# Side-chain changes in a minibinder against peptidase inhibitor I42

The target was peptidase inhibitor I42 from Chloroflexota, possibly a single domain of the protein.

Target sequence: MRMKMRLSSLGLLAGVVLFAAAGCRSSGRVEIADTDNGSQVGLQVGETLALSLESNPTTGYRWEVSELDQSILVETYHEYEADSPAITGSGGREIWRFQAQRPGSTTLRLEYRRPWEEGVEPIETFNVEVGVLGI

Starting binder sequence: MSRKLSEEEKEEIVKKLKKLIKKQKYNLFNVVDKMTEEEIEQAEKKGYYVFEVDGKYVVVKEENLEKILKQ

In silico complex, binder last:
């Protein structure tokens, strides 16, 4: 008695793969930036997601992570890099890195706000949906 | 505000902040051009310290004060 494989399961997996993830993949690292806002990102366990967001911390504003499932994707790096090292206050980028820990999906949401201003809406938001696949 | 800073502590923190601003190292604080007295009071109620540095305000979360002193 030969058991037939479920065709519907294979079809569902193939259909999901047709929607390509945003970002640029190189050597176990996926890079995204401001223009990837609202997109979907695919990672394998162990890969790094690198995010670059425009920021000017001399205005009091800073990116803060507001939604993330840390069992799936964990923050490993967060630094500010000035666009112009010789010019204070000219702005730059906040660089974030996250490492995929286990299979699953999570929203990665960041808000651009002044941290001491409770109850005030962020002036910018960044959202991506991150899917992590096992190896 | 959980504790008051001595004048010597304030002077040392401001000295460290000037160096970090020159290096554009902003991980431990925020720089703001203008703050009203009310805004300063609200930040202080939330556990932030506010310093005046070279005509600007620098807002520091209480937990970061010791990290700044070690810079």
């Amino acid at each position: 008695m030969r058991m037939k494989m479920r065709l519907s399961s294979l079809g569902l997996l193939a259909g999901v793969v047709l929607f390509a993830a945003a970002g640029c993949r190189s050597s176990g690292r996926v890079e995204i930036a401001d223009t990837d806002n609202g997109s979907q990102v695919g990672l394998q366990v162990g890969e790094t997601l690198a995010l670059s967001l425009e920021s000017n911390p001399t205005t009091g504003y800073r990116w803060e992570v507001s939604e993330l499932d840390q069992s799936i994707l964990v923050e490993t790096y967060h630094e500010y890099e000035a666009d112009s090292p010789a010019i204070t206050g000219s702005g730059g980028r906040e660089i974030w890195r996250f490492q995929a820990q286990r299979p699953g999906s999570t929203t990665l949401r960041l808000e651009y706000r002044r941290p001491w201003e409770e109850g005030v809406e962020p002036i910018e938001t960044f959202n991506v949906e991150v899917g992590v696949l096992g190896i | 505000m959980s504790r008051k800073l001595s004048e010597e502590e304030k002077e040392e923190i401001v000295k460290k902040l000037k160096k970090l601003i020159k290096k554009q190292k902003y991980n431990l604080f925020n720089v703001v051009d203008k703050m009203t007295e009310e805004e300063i009071e609200q930040a202080e109620k939330k556990g932030y310290y506010v310093f005046e540095v070279d005509g600007k305000y620098v807002v520091v979360k209480e937990e970061n004060l010791e990290k700044i002193l070690k810079q």

All structures and binding effects described here were computed, and none is an experimental measurement.

## Y26D/D33Q

The Y26D/D33Q variant gave a predicted loss against the starting design, which served as the template. Binder Tyr26 had packed against target Pro57, Thr58 and Tyr80, whereas binder Asp33 only grazed Thr58. The variant could not be placed reliably on the target. A small, charged aspartate probably suited this largely nonpolar patch poorly, although the two changes were not separated.

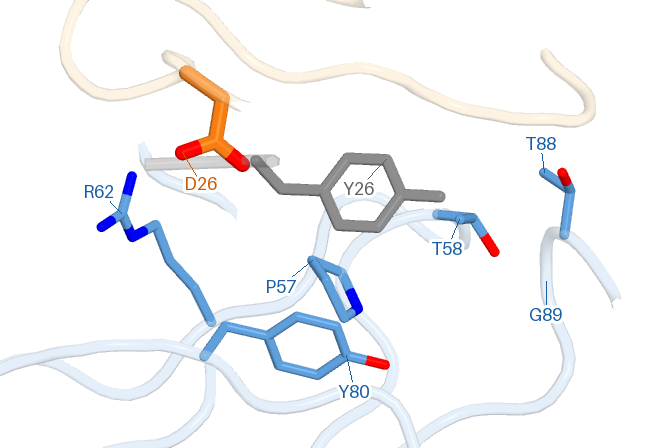
Y26D near target Pro57, Thr58 and Tyr80, with the old side chain gray, the new one orange and target residues blue. Only one of the repeated predictions is pictured each time, with dashes for its possible hydrogen bonds; only those that persist from model to model count as bonds in the text.

## Y26T/D33K

Predicted affinity also fell with Y26T/D33K, and the binding mode was again uncertain. Threonine is uncharged but short, so the two results suggested that binder position 26 needed nonpolar reach. The accompanying lysine may also have contributed.

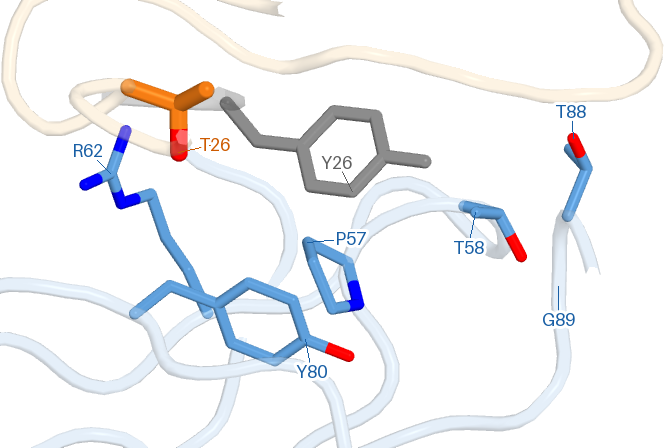
Y26T beside target Pro57, Thr58 and Tyr80.

## Q24V/V32Q

Q24V/V32Q was expected to be a weaker binder. Binder Gln24 had rested on target Ala82 and hydrogen-bonded to the backbone of Ser84 and Pro85, while binder Val32 lay against target Trp116. The changes removed a hydrogen-bonding amide and put a polar group beside the tryptophan. With no dependable model of the complex, neither could be singled out.

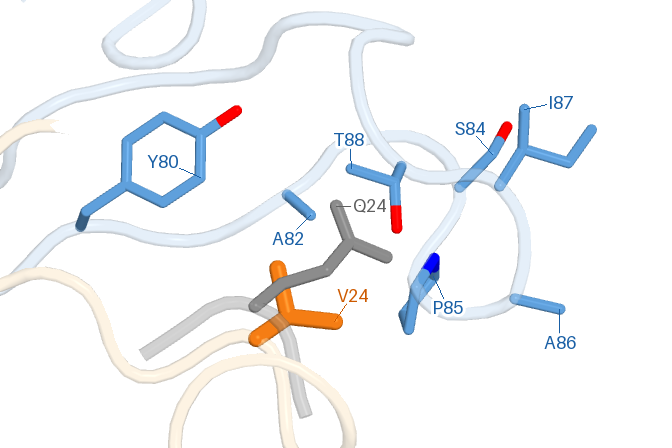
Q24V near target Ala82, Ser84 and Pro85.

## Q24M/Y48F

Q24M/Y48F left predicted binding about level, and the template was kept. Binder Met24 touched target Pro85 without the glutamine's hydrogen bonds, so these appeared dispensable here. Binder Phe48 covered target Pro115 and Trp116 as tyrosine had, suggesting that the ring mattered more than its hydroxyl.

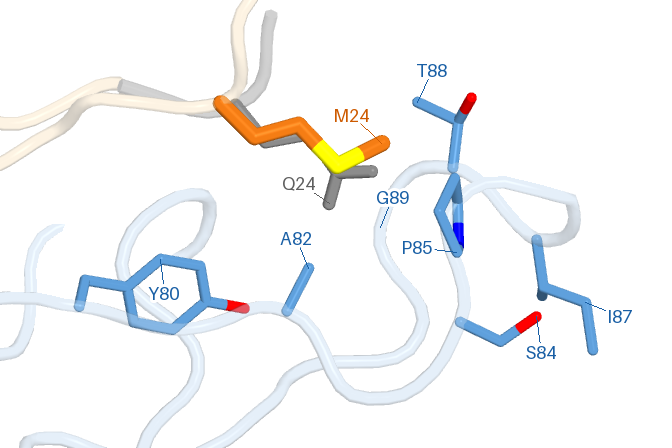
Q24M with target Ala82, Ser84 and Pro85.

## N27H

The single change N27H was predicted to impair binding. In the binder's loop, Asn27 had packed against and hydrogen-bonded to target Glu79, while its backbone bonded to target Arg62. Histidine yielded no reliable arrangement of the complex. Its rigid ring may have fitted poorly against these strand residues.

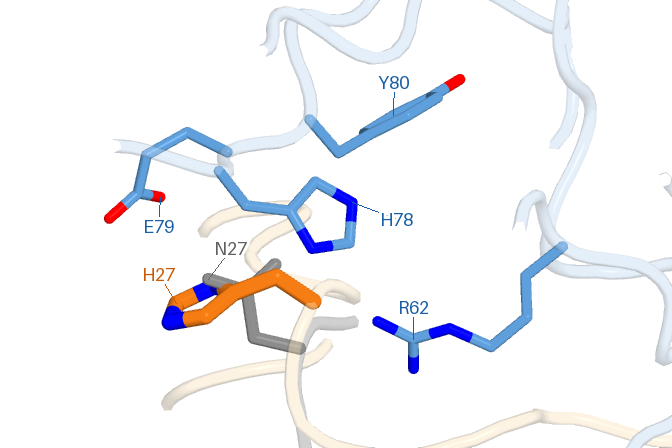
N27H beside target Arg62, His78, Glu79 and Tyr80.

## Q24I/V32W

Q24I/V32W produced a large predicted loss, leaving the binder's placement unresolved. Since methionine had been tolerated at binder position 24, the missing amide was an unlikely explanation by itself. Branched isoleucine may have been awkward there, or the bulky binder Trp32 may have crowded target Trp116 where valine had fitted.

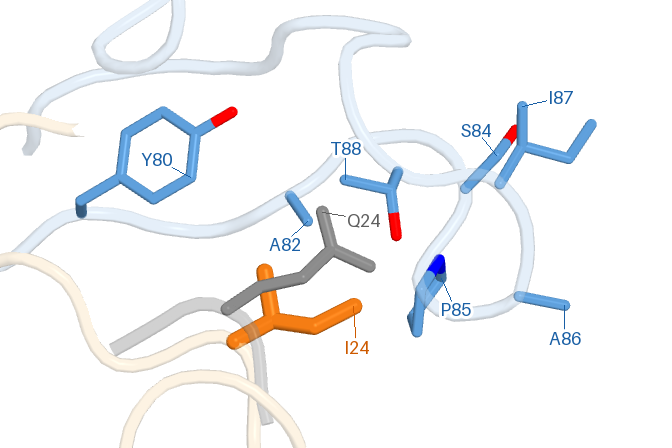
Q24I near target Ala82, Ser84 and Pro85.

## Q24D/N30P

The modelled interface deteriorated with Q24D/N30P, and no clear binding mode emerged. Binder Asn30 had hydrogen-bonded to the backbone of target Gly60 and nestled against Gly60, Pro115 and Trp116. Proline cannot donate a hydrogen bond and may have distorted the binder's loop. Asp24 also brought a negative charge to a site that had bonded to target backbone.

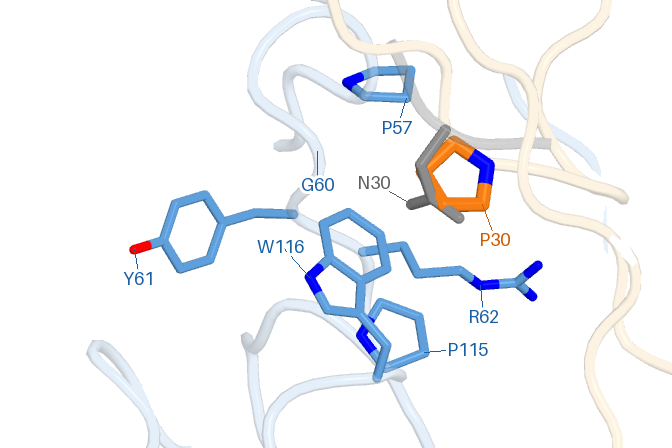
N30P among target Gly60, Pro115 and Trp116.

## V59Q

Predicted affinity fell with V59Q alone. Val59, on the binder's second strand, had packed against target Trp116. The variant's position was too uncertain to show new contacts, but a longer, polar side chain was plausibly a poor substitute for compact hydrocarbon against the indole ring.

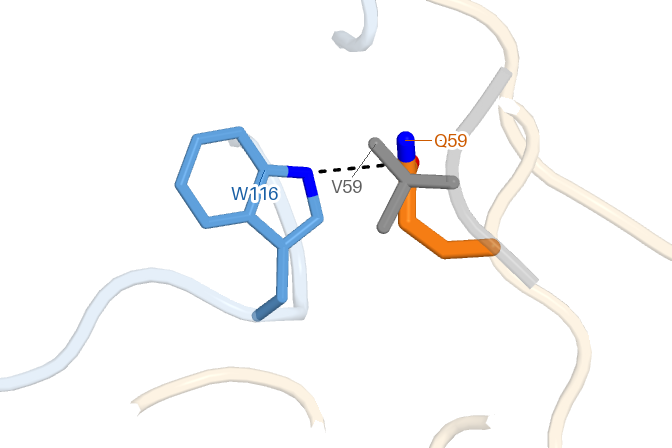
V59Q next to target Trp116.

## V31I/Y48R

V31I/Y48R was predicted to weaken binding and gave no trustworthy complex. Binder Val31 had touched target Thr58 and formed backbone hydrogen bonds with Pro57, Thr59 and Gly60, a close approach that isoleucine might have disturbed. Meanwhile, binder Arg48 replaced the ring over target Pro115 and Trp116 with a flexible, charged chain. Either change could have been responsible.

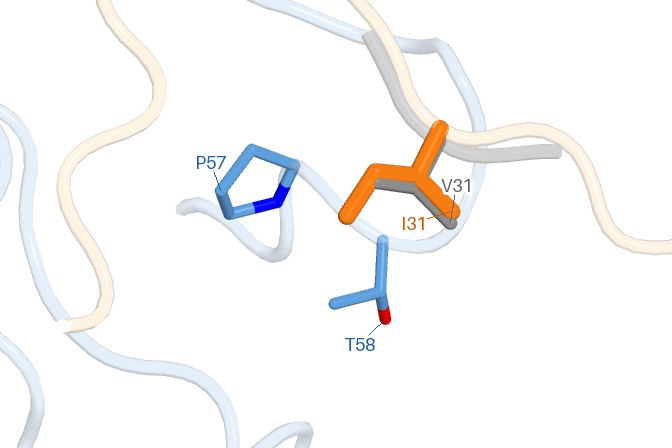
V31I beside target Pro57 and Thr58.

## L28R/Y48I

A predicted loss also followed L28R/Y48I, with the binding geometry left in doubt. Binder Leu28 had only brushed target Arg62, but arginine there risked charge repulsion. Binder Ile48 remained hydrophobic yet lacked a flat ring. The result fitted an aromatic preference at position 48 without isolating it.

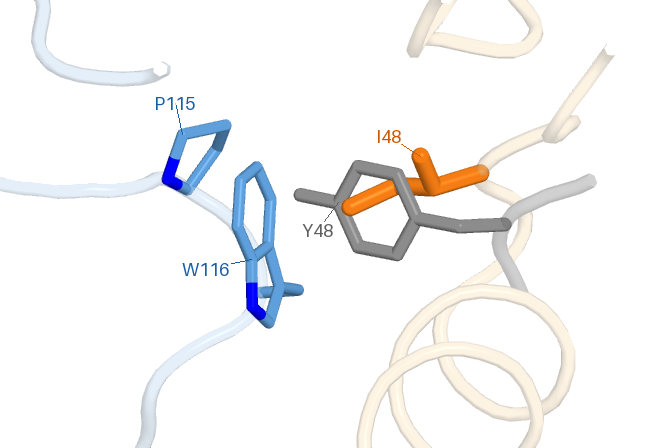
Y48I near target Pro115 and Trp116.

## K22L/F29L

K22L/F29L made little difference to predicted affinity and was not retained. Binder position 22 lost a marginal contact with target Thr88, and binder Leu29 only skimmed target Arg62, to which the Phe29 backbone had bonded. Elsewhere, binder Lys46 traded its salt bridge with target Glu118 for packing on Trp116. Neither original side chain seemed essential.

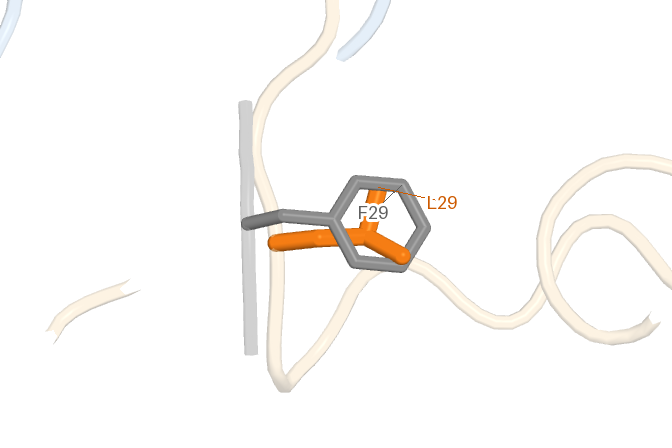
F29L, with no target residue near enough to be drawn.

## N27E/M35S

With N27E/M35S, the modelled interface was about as good as the template's, so the template stood. Binder Glu27 kept the backbone bond to target Arg62 and still packed on Glu79, despite their like charges. Binder position 35 exchanged a faint contact with target Trp116 for one with Arg114. Asparagine's hydrogen bond to Glu79 thus appeared unnecessary.

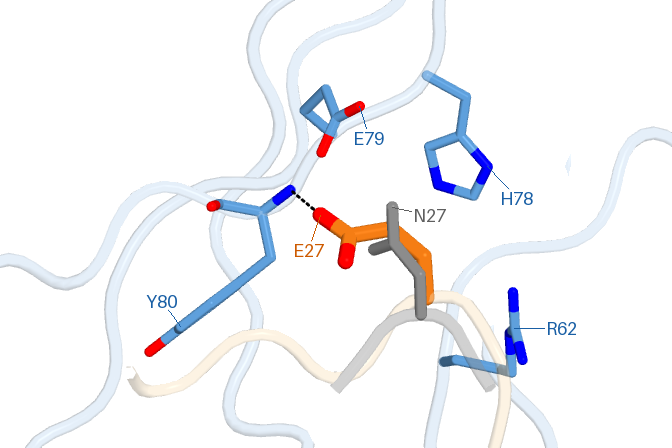
N27E beside target Arg62 and Glu79.

## Q24P/N27D

Q24P/N27D was expected to bind about as well as the template and was not adopted. The binder shifted: its Pro24 had no lasting target contact, Asp27 scarcely reached target Arg62, and Phe29 and Asn30 lost their bonds to target Arg62 and Gly60, respectively. In apparent compensation, binder Asp33 made a backbone bond with target Thr58, binder Met35 packed on target Trp116, and binder Glu39 formed a salt bridge with target Arg114.

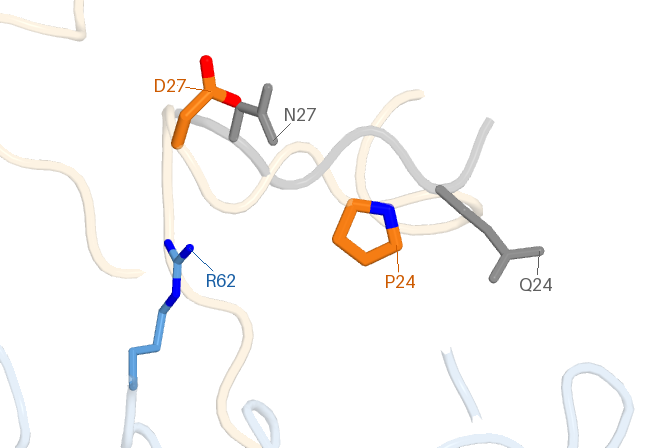
Q24P/N27D near target Arg62, with the old binder superimposed on the new pose.

## N27I/N30Q

N27I/N30Q gave a predicted gain and became the template. Binder Ile27 kept the backbone bond to target Arg62 and spread its packing across His78, Glu79 and Tyr80. Binder Gln30 gave up the hydrogen bond to target Gly60 but reached Arg62 while still touching Gly60, Pro115 and Trp116. Broader packing apparently outweighed the lost hydrogen bonds, which included those from the backbone of binder Tyr26 and Phe29 to Arg62.

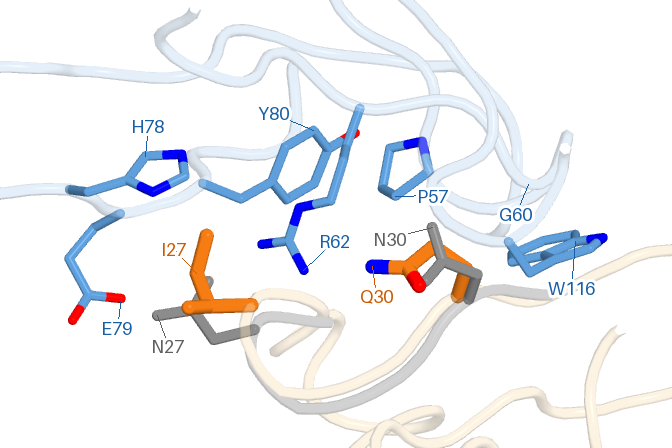
N27I/N30Q among target Gly60, Arg62, His78, Glu79, Tyr80 and Trp116.

## K46R

Predicted affinity rose again with K46R, which was carried forward. In the template, Lys46 on the binder's second helix had touched target Trp116 and formed a salt bridge with Glu118. Arginine preserved the bridge and hydrogen-bonded to the Trp116 backbone, while binder Tyr48 gained a bond to the backbone of target Pro115. The guanidinium group probably helped by engaging carboxylate and backbone together.

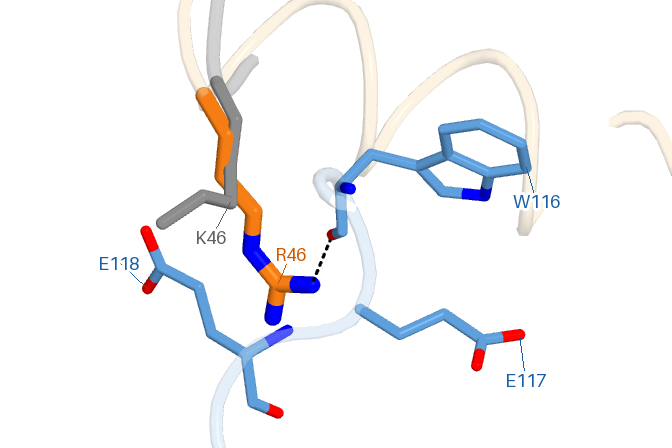
K46R with target Trp116, Glu117 and Glu118.

## Q30N/E52K

Q30N/E52K was expected to be a weaker binder than the updated template and was set aside. The shorter binder Asn30 still touched target Gly60, Pro115 and Trp116 but no longer reached Arg62. Binder position 52 had no persistent target contact before or after. This pointed to glutamine's length as useful, although an indirect effect of the charge reversal remained possible.

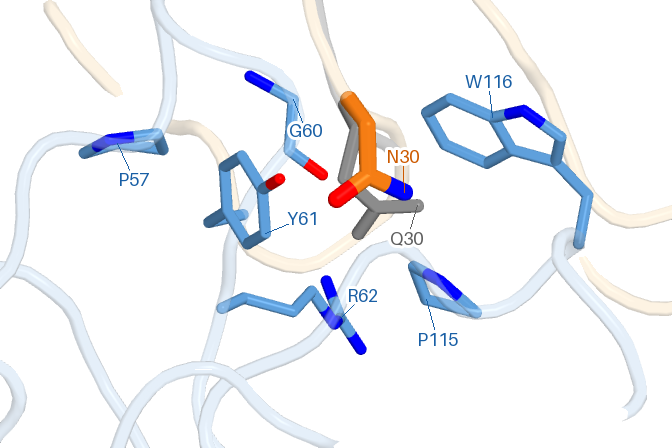
Q30N among target Gly60, Arg62, Pro115 and Trp116.

## Y26L/V59P

The modelled interface improved with Y26L/V59P, and both changes were kept. Binder Leu26 held on to target Pro57 and Tyr80 but released Thr58, while binder Pro59 packed on target Trp116 as valine had. Binder Gln24, Gln30 and Arg46 gained packing on target Pro85, Pro57 and Trp116, respectively, although binder Tyr48 lost its bond to Pro115. Unlike the polar replacements tried earlier, both residues were nonpolar and may have let their neighbours settle closer. Their individual contributions remained unknown.

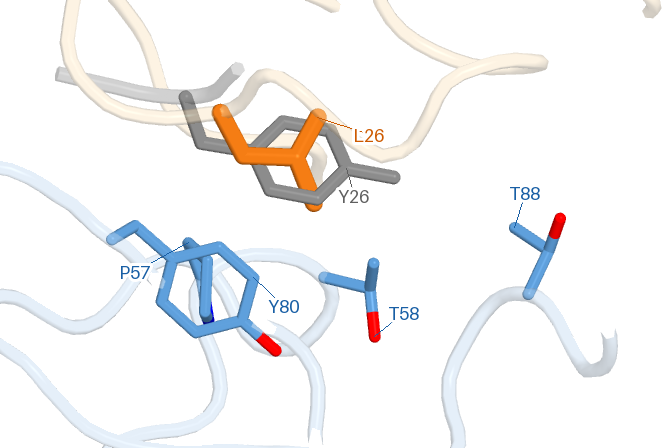
Y26L beside target Pro57, Thr58 and Tyr80.

## What the predictions favor

The best design combined Y26L/N27I/N30Q/K46R/V59P. It had a confidently modelled interface and was predicted to bind far better than the starting design.

Final binder sequence: MSRKLSEEEKEEIVKKLKKLIKKQKLILFQVVDKMTEEEIEQAEKRGYYVFEVDGKYVPVKEENLEKILKQ

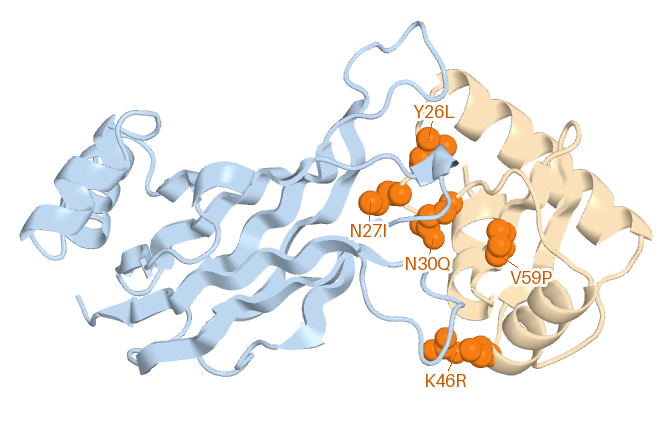
The final complex, with the target pale blue, the binder pale orange and the side chains that differ from the start as orange spheres.

The predictions favor surrounding target Trp116 with nonpolar side chains, supplied here by binder Val32, Met35, Ala43, Tyr48 and Pro59. They support a compact hydrocarbon at position 59, valine at 32 and an aromatic ring at 48. Beside this cluster, they prefer arginine to lysine at binder position 46, where it packed against target Glu118 and bonded to the backbone from Pro115 to Glu117 in the final model.

In the binder's loop, the models favor leucine at 26 against target Pro57 and Tyr80, isoleucine at 27 against His78 and Glu79, and glutamine at 30, long enough to span Arg62 and Trp116. Binder Val31 held the target backbone at Pro57 and Gly60. Binder Gln24 bonded to the loop from target Ser84 to Ile87, though it proved replaceable in some variants.

The clearest changes to avoid are histidine at binder position 27 and glutamine at 59, each predicted to impair binding alone. Paired changes also argue, less directly, against short polar residues at 26, proline at 30, glutamine or tryptophan at 32, and loss of the ring at 48.